# Fitting a helical minibinder to a DinB family protein

The site on this DinB family protein from a Chloroflexota bacterium poses a mixed chemical problem. Its helices present a long stretch of leucine, methionine, valine, alanine and glycine, with charged and polar residues scattered among them. A binder must cover the nonpolar surface while accommodating groups that need water or a polar partner.

Target sequence: MSEASRLVQMTDQLLSEILNSLTDMSKETLNMDLDIPEVNSLYVLARHVLGSVEEWGLYFGTGHQVQRDRDSEFKASGEINELIEYKNSWMPLLHERASNIDDSQLNNDSWRPEPGISIGDALLHTVDHTAVHLGHLQLTKQLIEHQAIRTIRRL

Starting binder, 63 residues: MKFTKKEIEELLEAAEENTKEKRKYYLKQAKKYKNQPRISKVLIQIANSWEQTYKLLKKILNS

The predicted pose of the binder on its target:
Amino acid sequence: MSEASRLVQMTDQLLSEILNSLTDMSKETLNMDLDIPEVNSLYVLARHVLGSVEEWGLYFGTGHQVQRDRDSEFKASGEINELIEYKNSWMPLLHERASNIDDSQLNNDSWRPEPGISIGDALLHTVDHTAVHLGHLQLTKQLIEHQAIRTIRRL
Amino acid sequence: MKFTKKEIEELLEAAEENTKEKRKYYLKQAKKYKNQPRISKVLIQIANSWEQTYKLLKKILNS
């Protein structure tokens, strides 16, 4: 397995861990605003990381252009099936295109319009960024669960 | 949002245990890939990022 395919596989596994952790949540819980500065909803976290992987992986890493509205990701709300369908709309193409990248190409310039980022760096970014956001998602879940326990104890 | 001292202790204890588990997993994976330095390096970076997430939680709870 090439390094490009391995990096995409690692990213896909992390994204699946994120989405699988959300599949049993109500729309209310998924979109809950904890009213804590800089803490995003679970939906926003997942939507943002998916948008980032599509841009940095599929576009910058493999050359398939995409349109991304990063700011809208932080205002989004919705249901888990929308996130799953979004991932599935491009992840198979990311795997296919990564399989055509030889290890000798990883130090080549990426398709990012701004210079200074290699193909390998763009794909590494998807792994690192997704793992950071999985951590943030787990943190947010702990805060939500604790808030639910607090409510029960007051009854 | 304010948290009681007991609530802070419980949240931080759970987060510390999760951080230790995730860090151990990713450091073990990095050793598995030591012959692929790029892969091994990113796995170490991920292991260290869990510590940064723990520090963020601690900051939030004590603010």
């Amino acid at each position: 397995m090439s390094e490009a395919s391995r990096l995409v596989q690692m990213t896909d596994q992390l994204l699946s861990e994120i989405l699988n952790s959300l599949t049993d949540m109500s729309k209310e819980t998924l979109n809950m605003d904890l009213d804590i500065p800089e803490v995003n909803s679970l939906y926003v976290l997942a939507r943002h990381v998916l948008g980032s992987v599509e841009e940095w992986g599929l576009y910058f890493g493999t050359g398939h252009q995409v349109q991304r509205d990063r700011d809208s990701e932080f205002k989004a709300s919705g249901e888990i099936n929308e996130l799953i369908e979004y991932k599935n709309s491009w992840m198979p193409l990311l795997h296919e295109r990564a399989s055509n990248i030889d290890d000798s190409q990883l130090n080549n310039d990426s398709w990012r319009p701004e210079p200074g980022i290699s193909i390998g760096d763009a794909l590494l970014h998807t792994v690192d960024h997704t793992a950071v956001h999985l951590g943030h998602l787990q943190l947010t879940k702990q805060l939500i669960e604790h808030q639910a326990i607090r409510t029960i104890r007051r009854l | 949002m304010k948290f009681t001292k007991k609530e802070i202790e419980e949240l931080l204890e759970a987060a510390e245990e999760n951080t230790k588990e995730k860090r151990k997993y990713y450091l073990k994976q990095a050793k598995k890939y030591k012959n692929q330095p790029r892969i091994s390096k990113v796995l170490i970076q991920i292991a260290n990022s869990w510590e940064q997430t723990y520090k963020l939680l601690k900051k939030i709870l004590n603010s």

The binder lays its second helix along the site, with support from its first helix and N-terminal loop. Every structure and change in binding described here is a computational prediction, not an experimental observation. Each trial makes replacements in the template, the best binder so far, and is compared with it.

## Trial 1: E7->M/Q45->I

E7->M/Q45->I ranks far worse. In the template, binder E7 forms a salt bridge with target R150, while binder Q45 grazes target D128. The variant has no dependable pose. Both replacements put nonpolar groups near target charges, a plausible mismatch, but their effects cannot be separated.

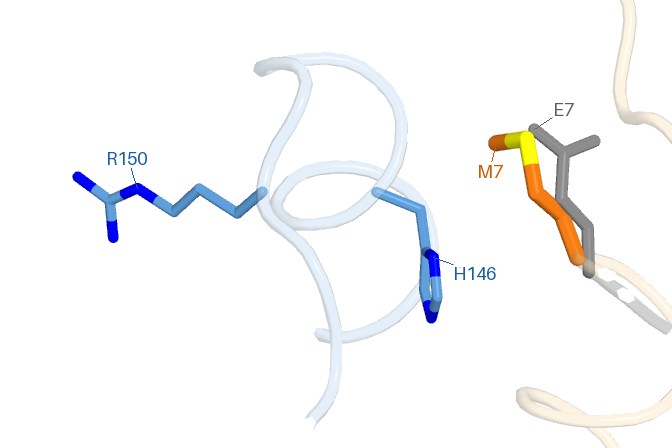
E7->M near target H146 and R150, with the old side chain gray, the new one orange and target residues blue. The close-ups each come from a single predicted structure, whose polar contacts are dashed; the text follows the consensus of the predictions, so the two can differ.

## Trial 2: M1->W

With M1->W, predicted binding is weaker. The binder's first methionine rests against I36 in a target loop, and with tryptophan the complex cannot be modelled confidently. A rigid double ring may fit this spot less readily than a flexible chain.

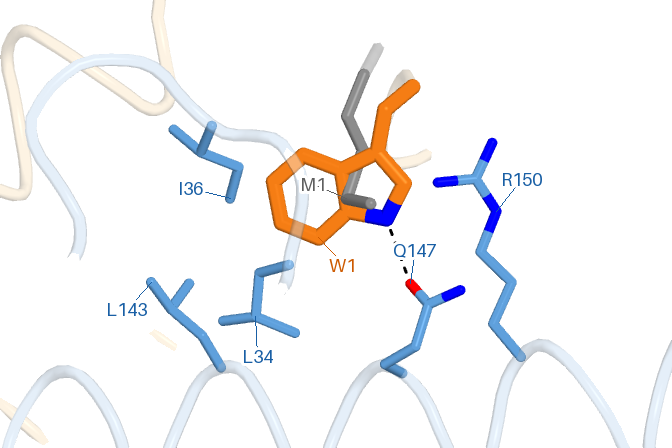
M1->W with target L34, I36, L143, Q147 and R150.

## Trial 3: A15->L/I39->R

A15->L/I39->R is greatly inferior by the score. Binder A15, in the first helix, only brushes target Q142, whereas I39, in the second, lies against target R6, L7 and M10. No reliable arrangement emerges for the variant. Arginine would bring positive charge beside target R6 and two nonpolar residues, although the larger leucine could also be responsible.

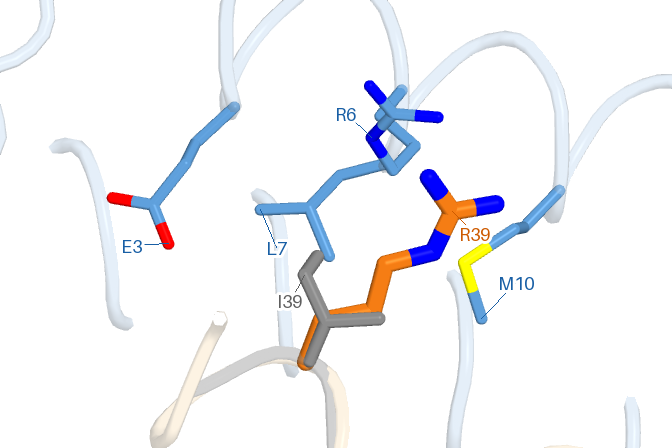
I39->R, overlaid on the earlier design's pose, with target E3, R6, L7 and M10.

## Trial 4: Q45->N

Q45->N ranks better and becomes the template. Where glutamine scarcely reaches target D128, asparagine sits against it and makes a hydrogen bond. The shorter side chain seems to place its amide well for the carboxylate. Elsewhere, binder F3, R38 and V42 gain contacts with target H146, G120 and M10, respectively, while binder L11 and N18 lose theirs with target Q142 and Q138.

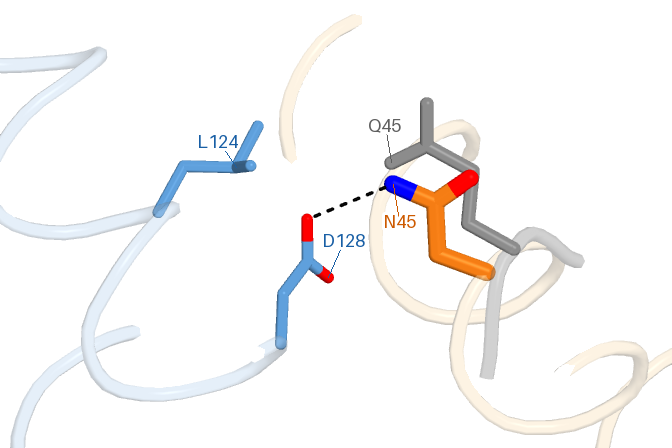
Q45->N with target L124 and D128.

## Trial 5: E7->F/I46->L

Predicted binding is much weaker with E7->F/I46->L. Template E7 pairs with target R150 and also hydrogen-bonds to H146, while binder I46 touches target A131. The variant's placement is uncertain. Phenylalanine can make neither polar interaction, but the reshaped side chain at 46 may share the blame.

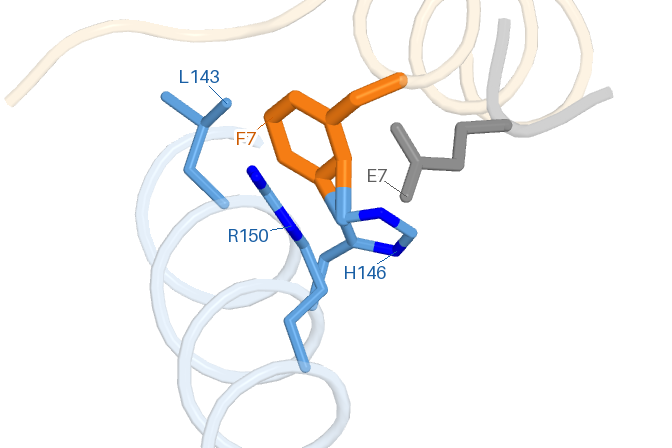
E7->F with target L143, H146 and R150.

## Trial 6: T53->S

T53->S ranks far worse. This threonine in the binder's second helix covers target G135 and L139, and serine, lacking its methyl group, keeps only G135. Binder E7 and L56 also lose contact with target H146 and H136, respectively. The methyl probably fills a small space that helps seat the helix.

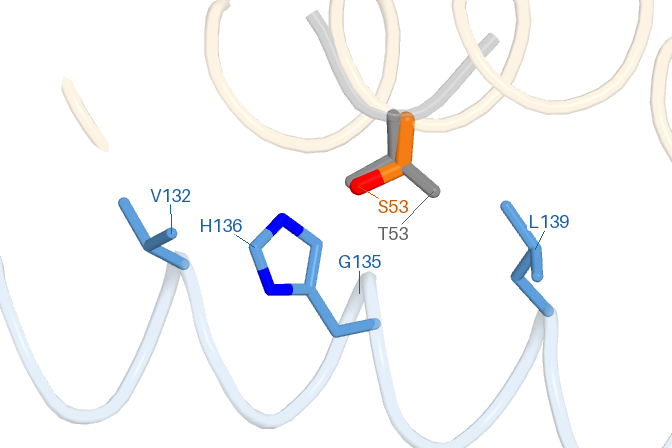
T53->S with target V132, G135, H136 and L139.

## Trial 7: F3->Y

F3->Y is inferior by the score. Phenylalanine in the binder's N-terminal loop leans on target L143 and H146, but tyrosine only skims them and target I36. Binder M1 loses target I36, and binder R38 loses a salt bridge to target D121, though binder L11 regains target Q142. The added hydroxyl may prevent the ring from settling.

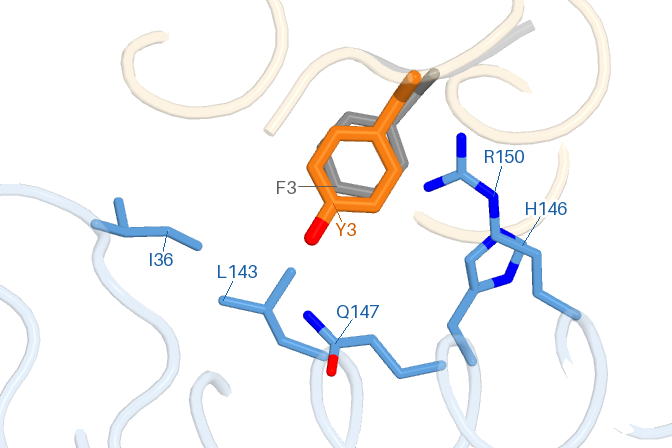
F3->Y with target I36, L143, H146, Q147 and R150.

## Trial 8: Y33->R

Y33->R makes predicted binding much weaker. The tyrosine, late in the binder's first helix, lies against target R6 and hydrogen-bonds to it. Arginine finds no lasting partner, consistent with repulsion between like charges. Binder E7 also loses its hydrogen bond to target H146, and a new contact between binder R38 and target E3 does not compensate.

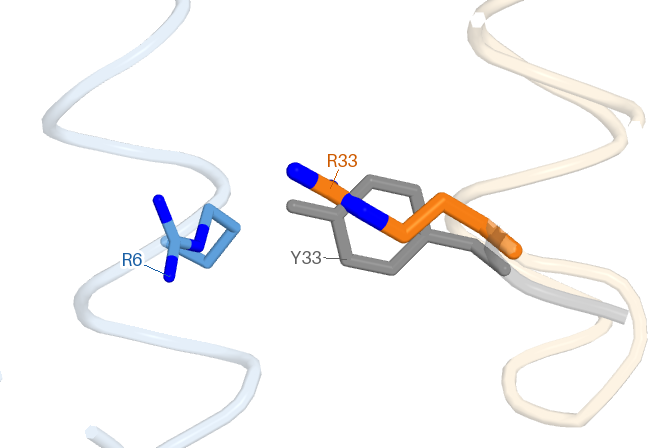
Y33->R beside target R6.

## Trial 9: E7->Y

E7->Y ranks far worse. Glutamate's salt bridge to target R150 and hydrogen bond to H146 give way to a complex with no trustworthy pose. This replacement isolates position 7. Together with the methionine and phenylalanine variants, it suggests that a large neutral side chain cannot substitute for the carboxylate.

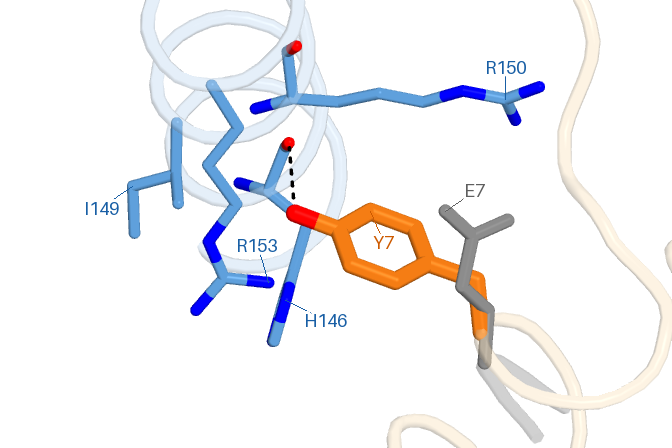
E7->Y with target H146, I149, R150 and R153.

## Trial 10: R38->L

R38->L is superior by the score and is carried forward. Near the start of the binder's second helix, arginine hydrogen-bonds to target N107, pairs with D121 and touches G120 and L124. Leucine gives up those polar links, keeps the last two contacts and adds target E3, L7 and L106.

The backbone at binder positions 38 and 39 now hydrogen-bonds to target E3. Binder Q36 also bonds to the backbone of target M1, and binder K41 meets target L124. Leucine apparently suits this leucine-rich patch well enough to outweigh a lost salt bridge.

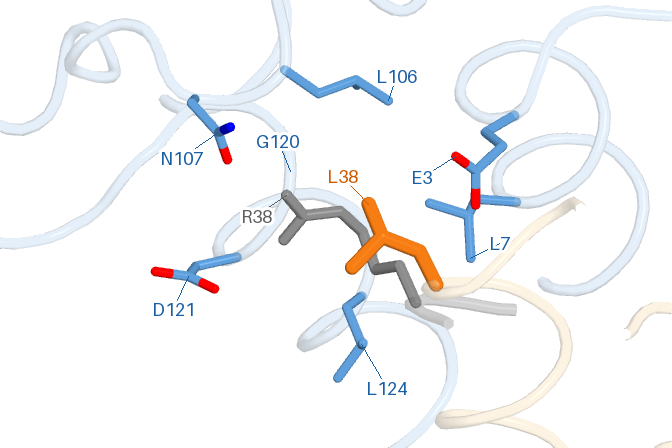
R38->L with target E3, L7, L106, N107, G120, D121 and L124.

## Trial 11: S49->A

With S49->A, predicted binding is much weaker. Serine, midway along the binder's second helix, lightly touches target A131 and V132, and alanine brushes only V132. The hydroxyl may matter, but these faint contacts do not explain so large a loss.

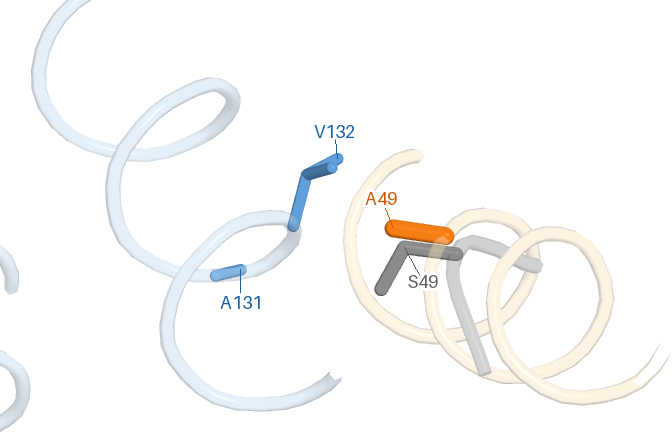
S49->A with target A131 and V132.

## Trial 12: P37->E

P37->E is far inferior by the score. Both residues merely graze target E3, but their neighbours change. Binder L38 loses its packing against target E3, I39 its backbone hydrogen bond to that residue, and Q36 its bond to target M1. Binder F3 gains target I36. Proline may hold the start of the helix in shape, and glutamate may also repel target E3.

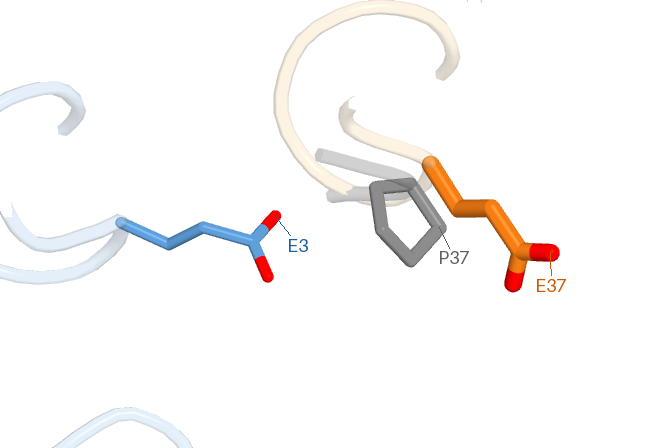
P37->E beside target E3.

## Trial 13: I8->S

I8->S ranks better and joins the template. Neither residue at this position in the binder's first helix makes a persistent contact with the target, so the contacts leave the gain unexplained.

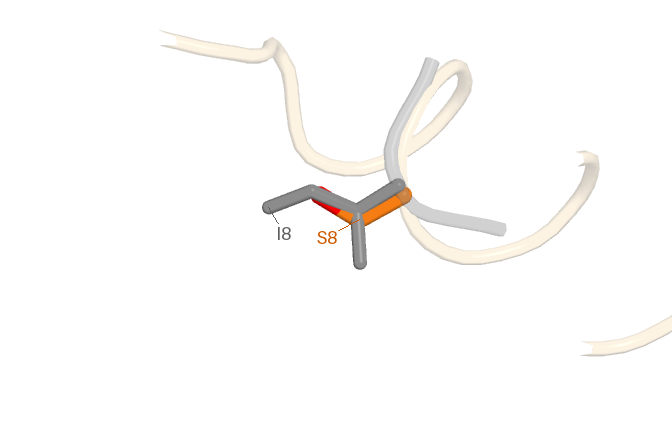
I8->S, with no target residue close enough to be drawn.

## Trial 14: V42->A/L43->N

Predicted binding is stronger with V42->A/L43->N, and both replacements are kept. Binder V42 touches target L7, M10, L124 and V127, of which alanine retains M10 and V127. Binder L43 rests on target M10, which asparagine hardly reaches. Meanwhile, binder Y33 recovers its hydrogen bond to target R6. Less bulk may let the helix settle more comfortably, but neither replacement can be credited alone.

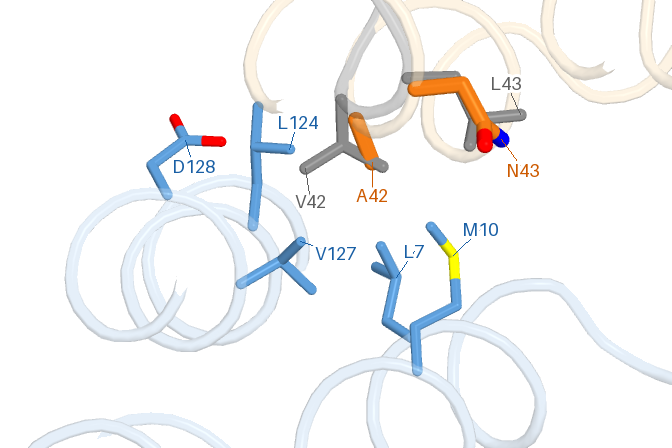
V42->A/L43->N with target L7, M10, L124, V127 and D128.

## Trial 15: A42->W

A42->W ranks far worse. Alanine nestles against target M10 and V127, whereas tryptophan leaves the binder without a credible pose. Since valine and alanine both fit here, the likely problem is too little room for a large ring.

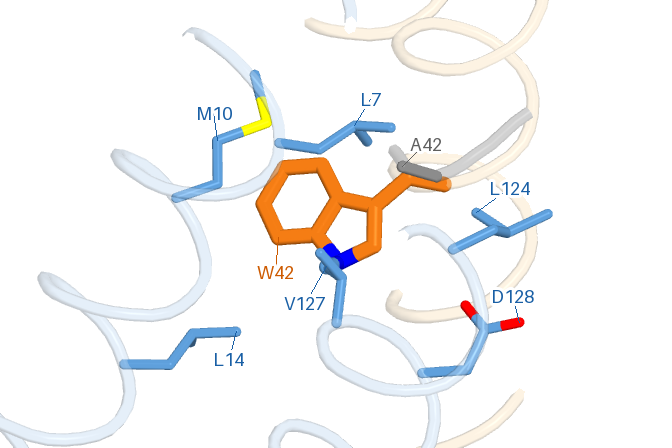
A42->W with target L7, M10, L14, L124, V127 and D128.

## Trial 16: F3->M

F3->M leaves predicted binding about the same, and the template keeps phenylalanine. Methionine retains target H146 but loses L143. Binder E7 gains a salt bridge to target R153, and binder L11 touches target Q142. Taken with the tyrosine result, this suggests that position 3 favors nonpolar character without requiring a ring.

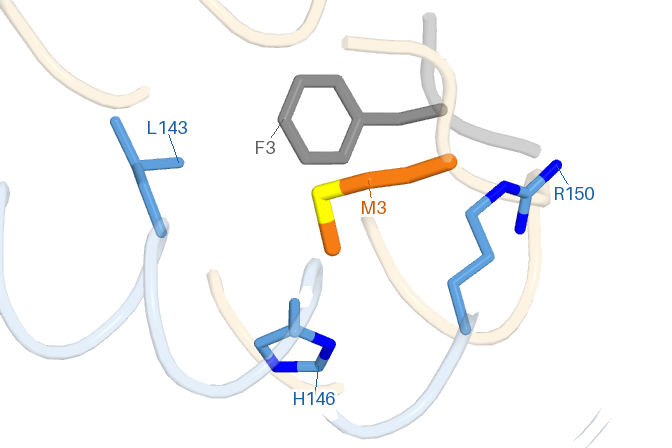
F3->M with target L143, H146 and R150.

## Trial 17: I46->V

I46->V ranks about level with the template and is not adopted. Isoleucine touches target V127 and A131, while the shorter valine keeps only A131. A salt bridge between binder K22 and target E17, plus contact between binder N43 and target M10, may offset the loss.

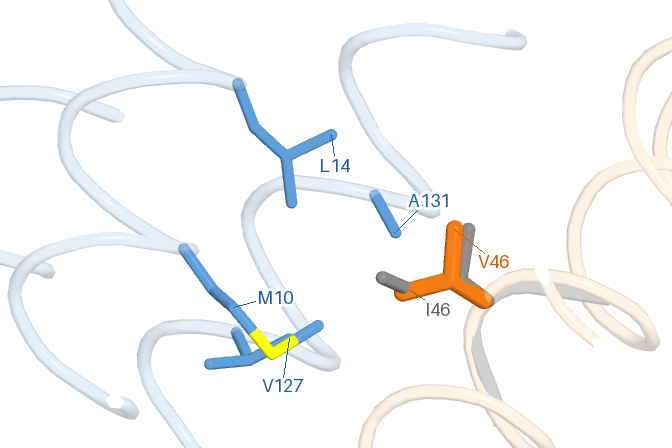
I46->V with target M10, L14, V127 and A131.

## Trial 18: M1->L/L57->W

M1->L/L57->W is about equal by the score, so the template stands. At binder position 1, contact shifts from target Q147 to L143 and H146. Near the end of the second helix, tryptophan keeps leucine's contact with target L139 and adds Q142 and L143. The wider coverage brings no net gain, though opposing effects could be cancelling.

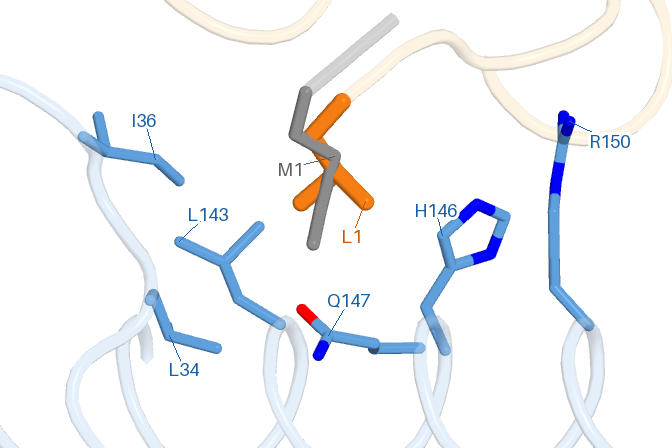
M1->L with target L34, I36, L143, H146, Q147 and R150.

## Trial 19: N45->P/I46->V

N45->P/I46->V makes predicted binding much weaker. Proline still touches target D128 but loses asparagine's hydrogen bond. Valine trades target V127 for M10 and L14 while keeping A131. Binder Y33 and Q36 lose their links to target R6 and M1, although binder K22 pairs with target E17. Because I46->V alone is neutral, proline is the likelier cause, perhaps by distorting the helix as well as removing the bond.

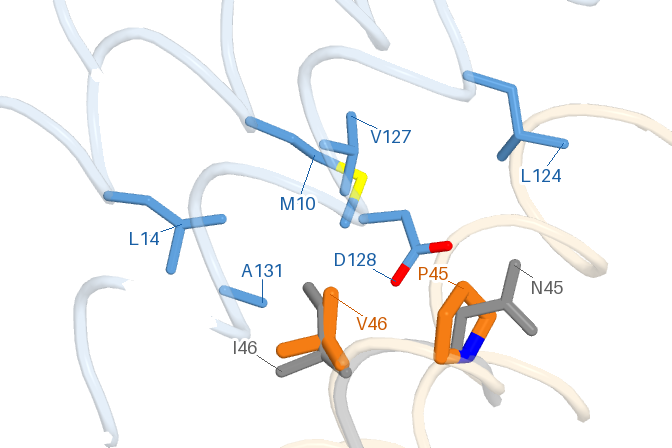
N45->P/I46->V with target M10, L14, L124, V127, D128 and A131.

## The resulting design

The best design is the template from trial 14, carrying I8->S/R38->L/V42->A/L43->N/Q45->N. It ranks far better than the starting binder, and its interface is predicted with confidence.

Final sequence: MKFTKKESEELLEAAEENTKEKRKYYLKQAKKYKNQPLISKANINIANSWEQTYKLLKKILNS

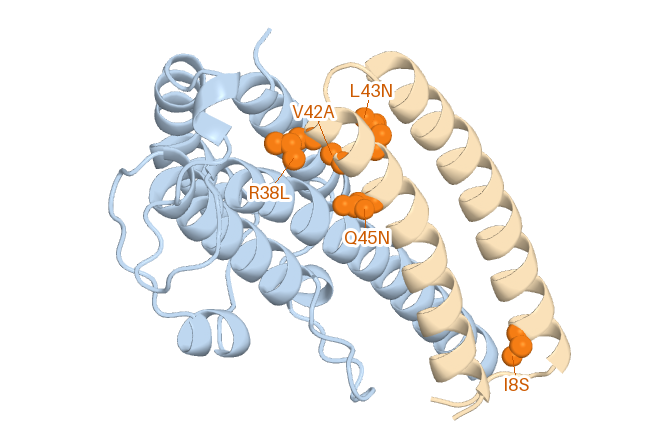
The final complex, with the target pale blue, the binder pale orange and side chains that differ from the start as orange spheres.

## What this target wants from a binder

The predictions favor a closely fitting second helix that carries most of the interface. At its start, they prefer binder P37, then leucine at 38 against target L7 and L106, with the backbone at 38 and 39 bonding to target E3. Further along, they favor a small residue at 42 (alanine, tested together with N43), asparagine at 45 for target D128, and isoleucine or valine at 46. Serine at 49 and threonine at 53 both beat their smaller substitutes. Binder W50, L56, L57 and I60 extend the packing toward target L134, H136 and L139, though none is tested alone.

Outside this helix, the predictions favor binder E7 opposite target R150, Y33 against target R6, and phenylalanine or methionine at 3. Serine at 8 helps for reasons that remain unclear.

They disfavor tryptophan at binder positions 1 and 42, tyrosine at 3, large neutral residues at 7, glutamate at 37, arginine at 33 and, probably, proline at 45. Overall, they reward side chains matched in size and polarity to the surface they face, more than added bulk or extra contacts.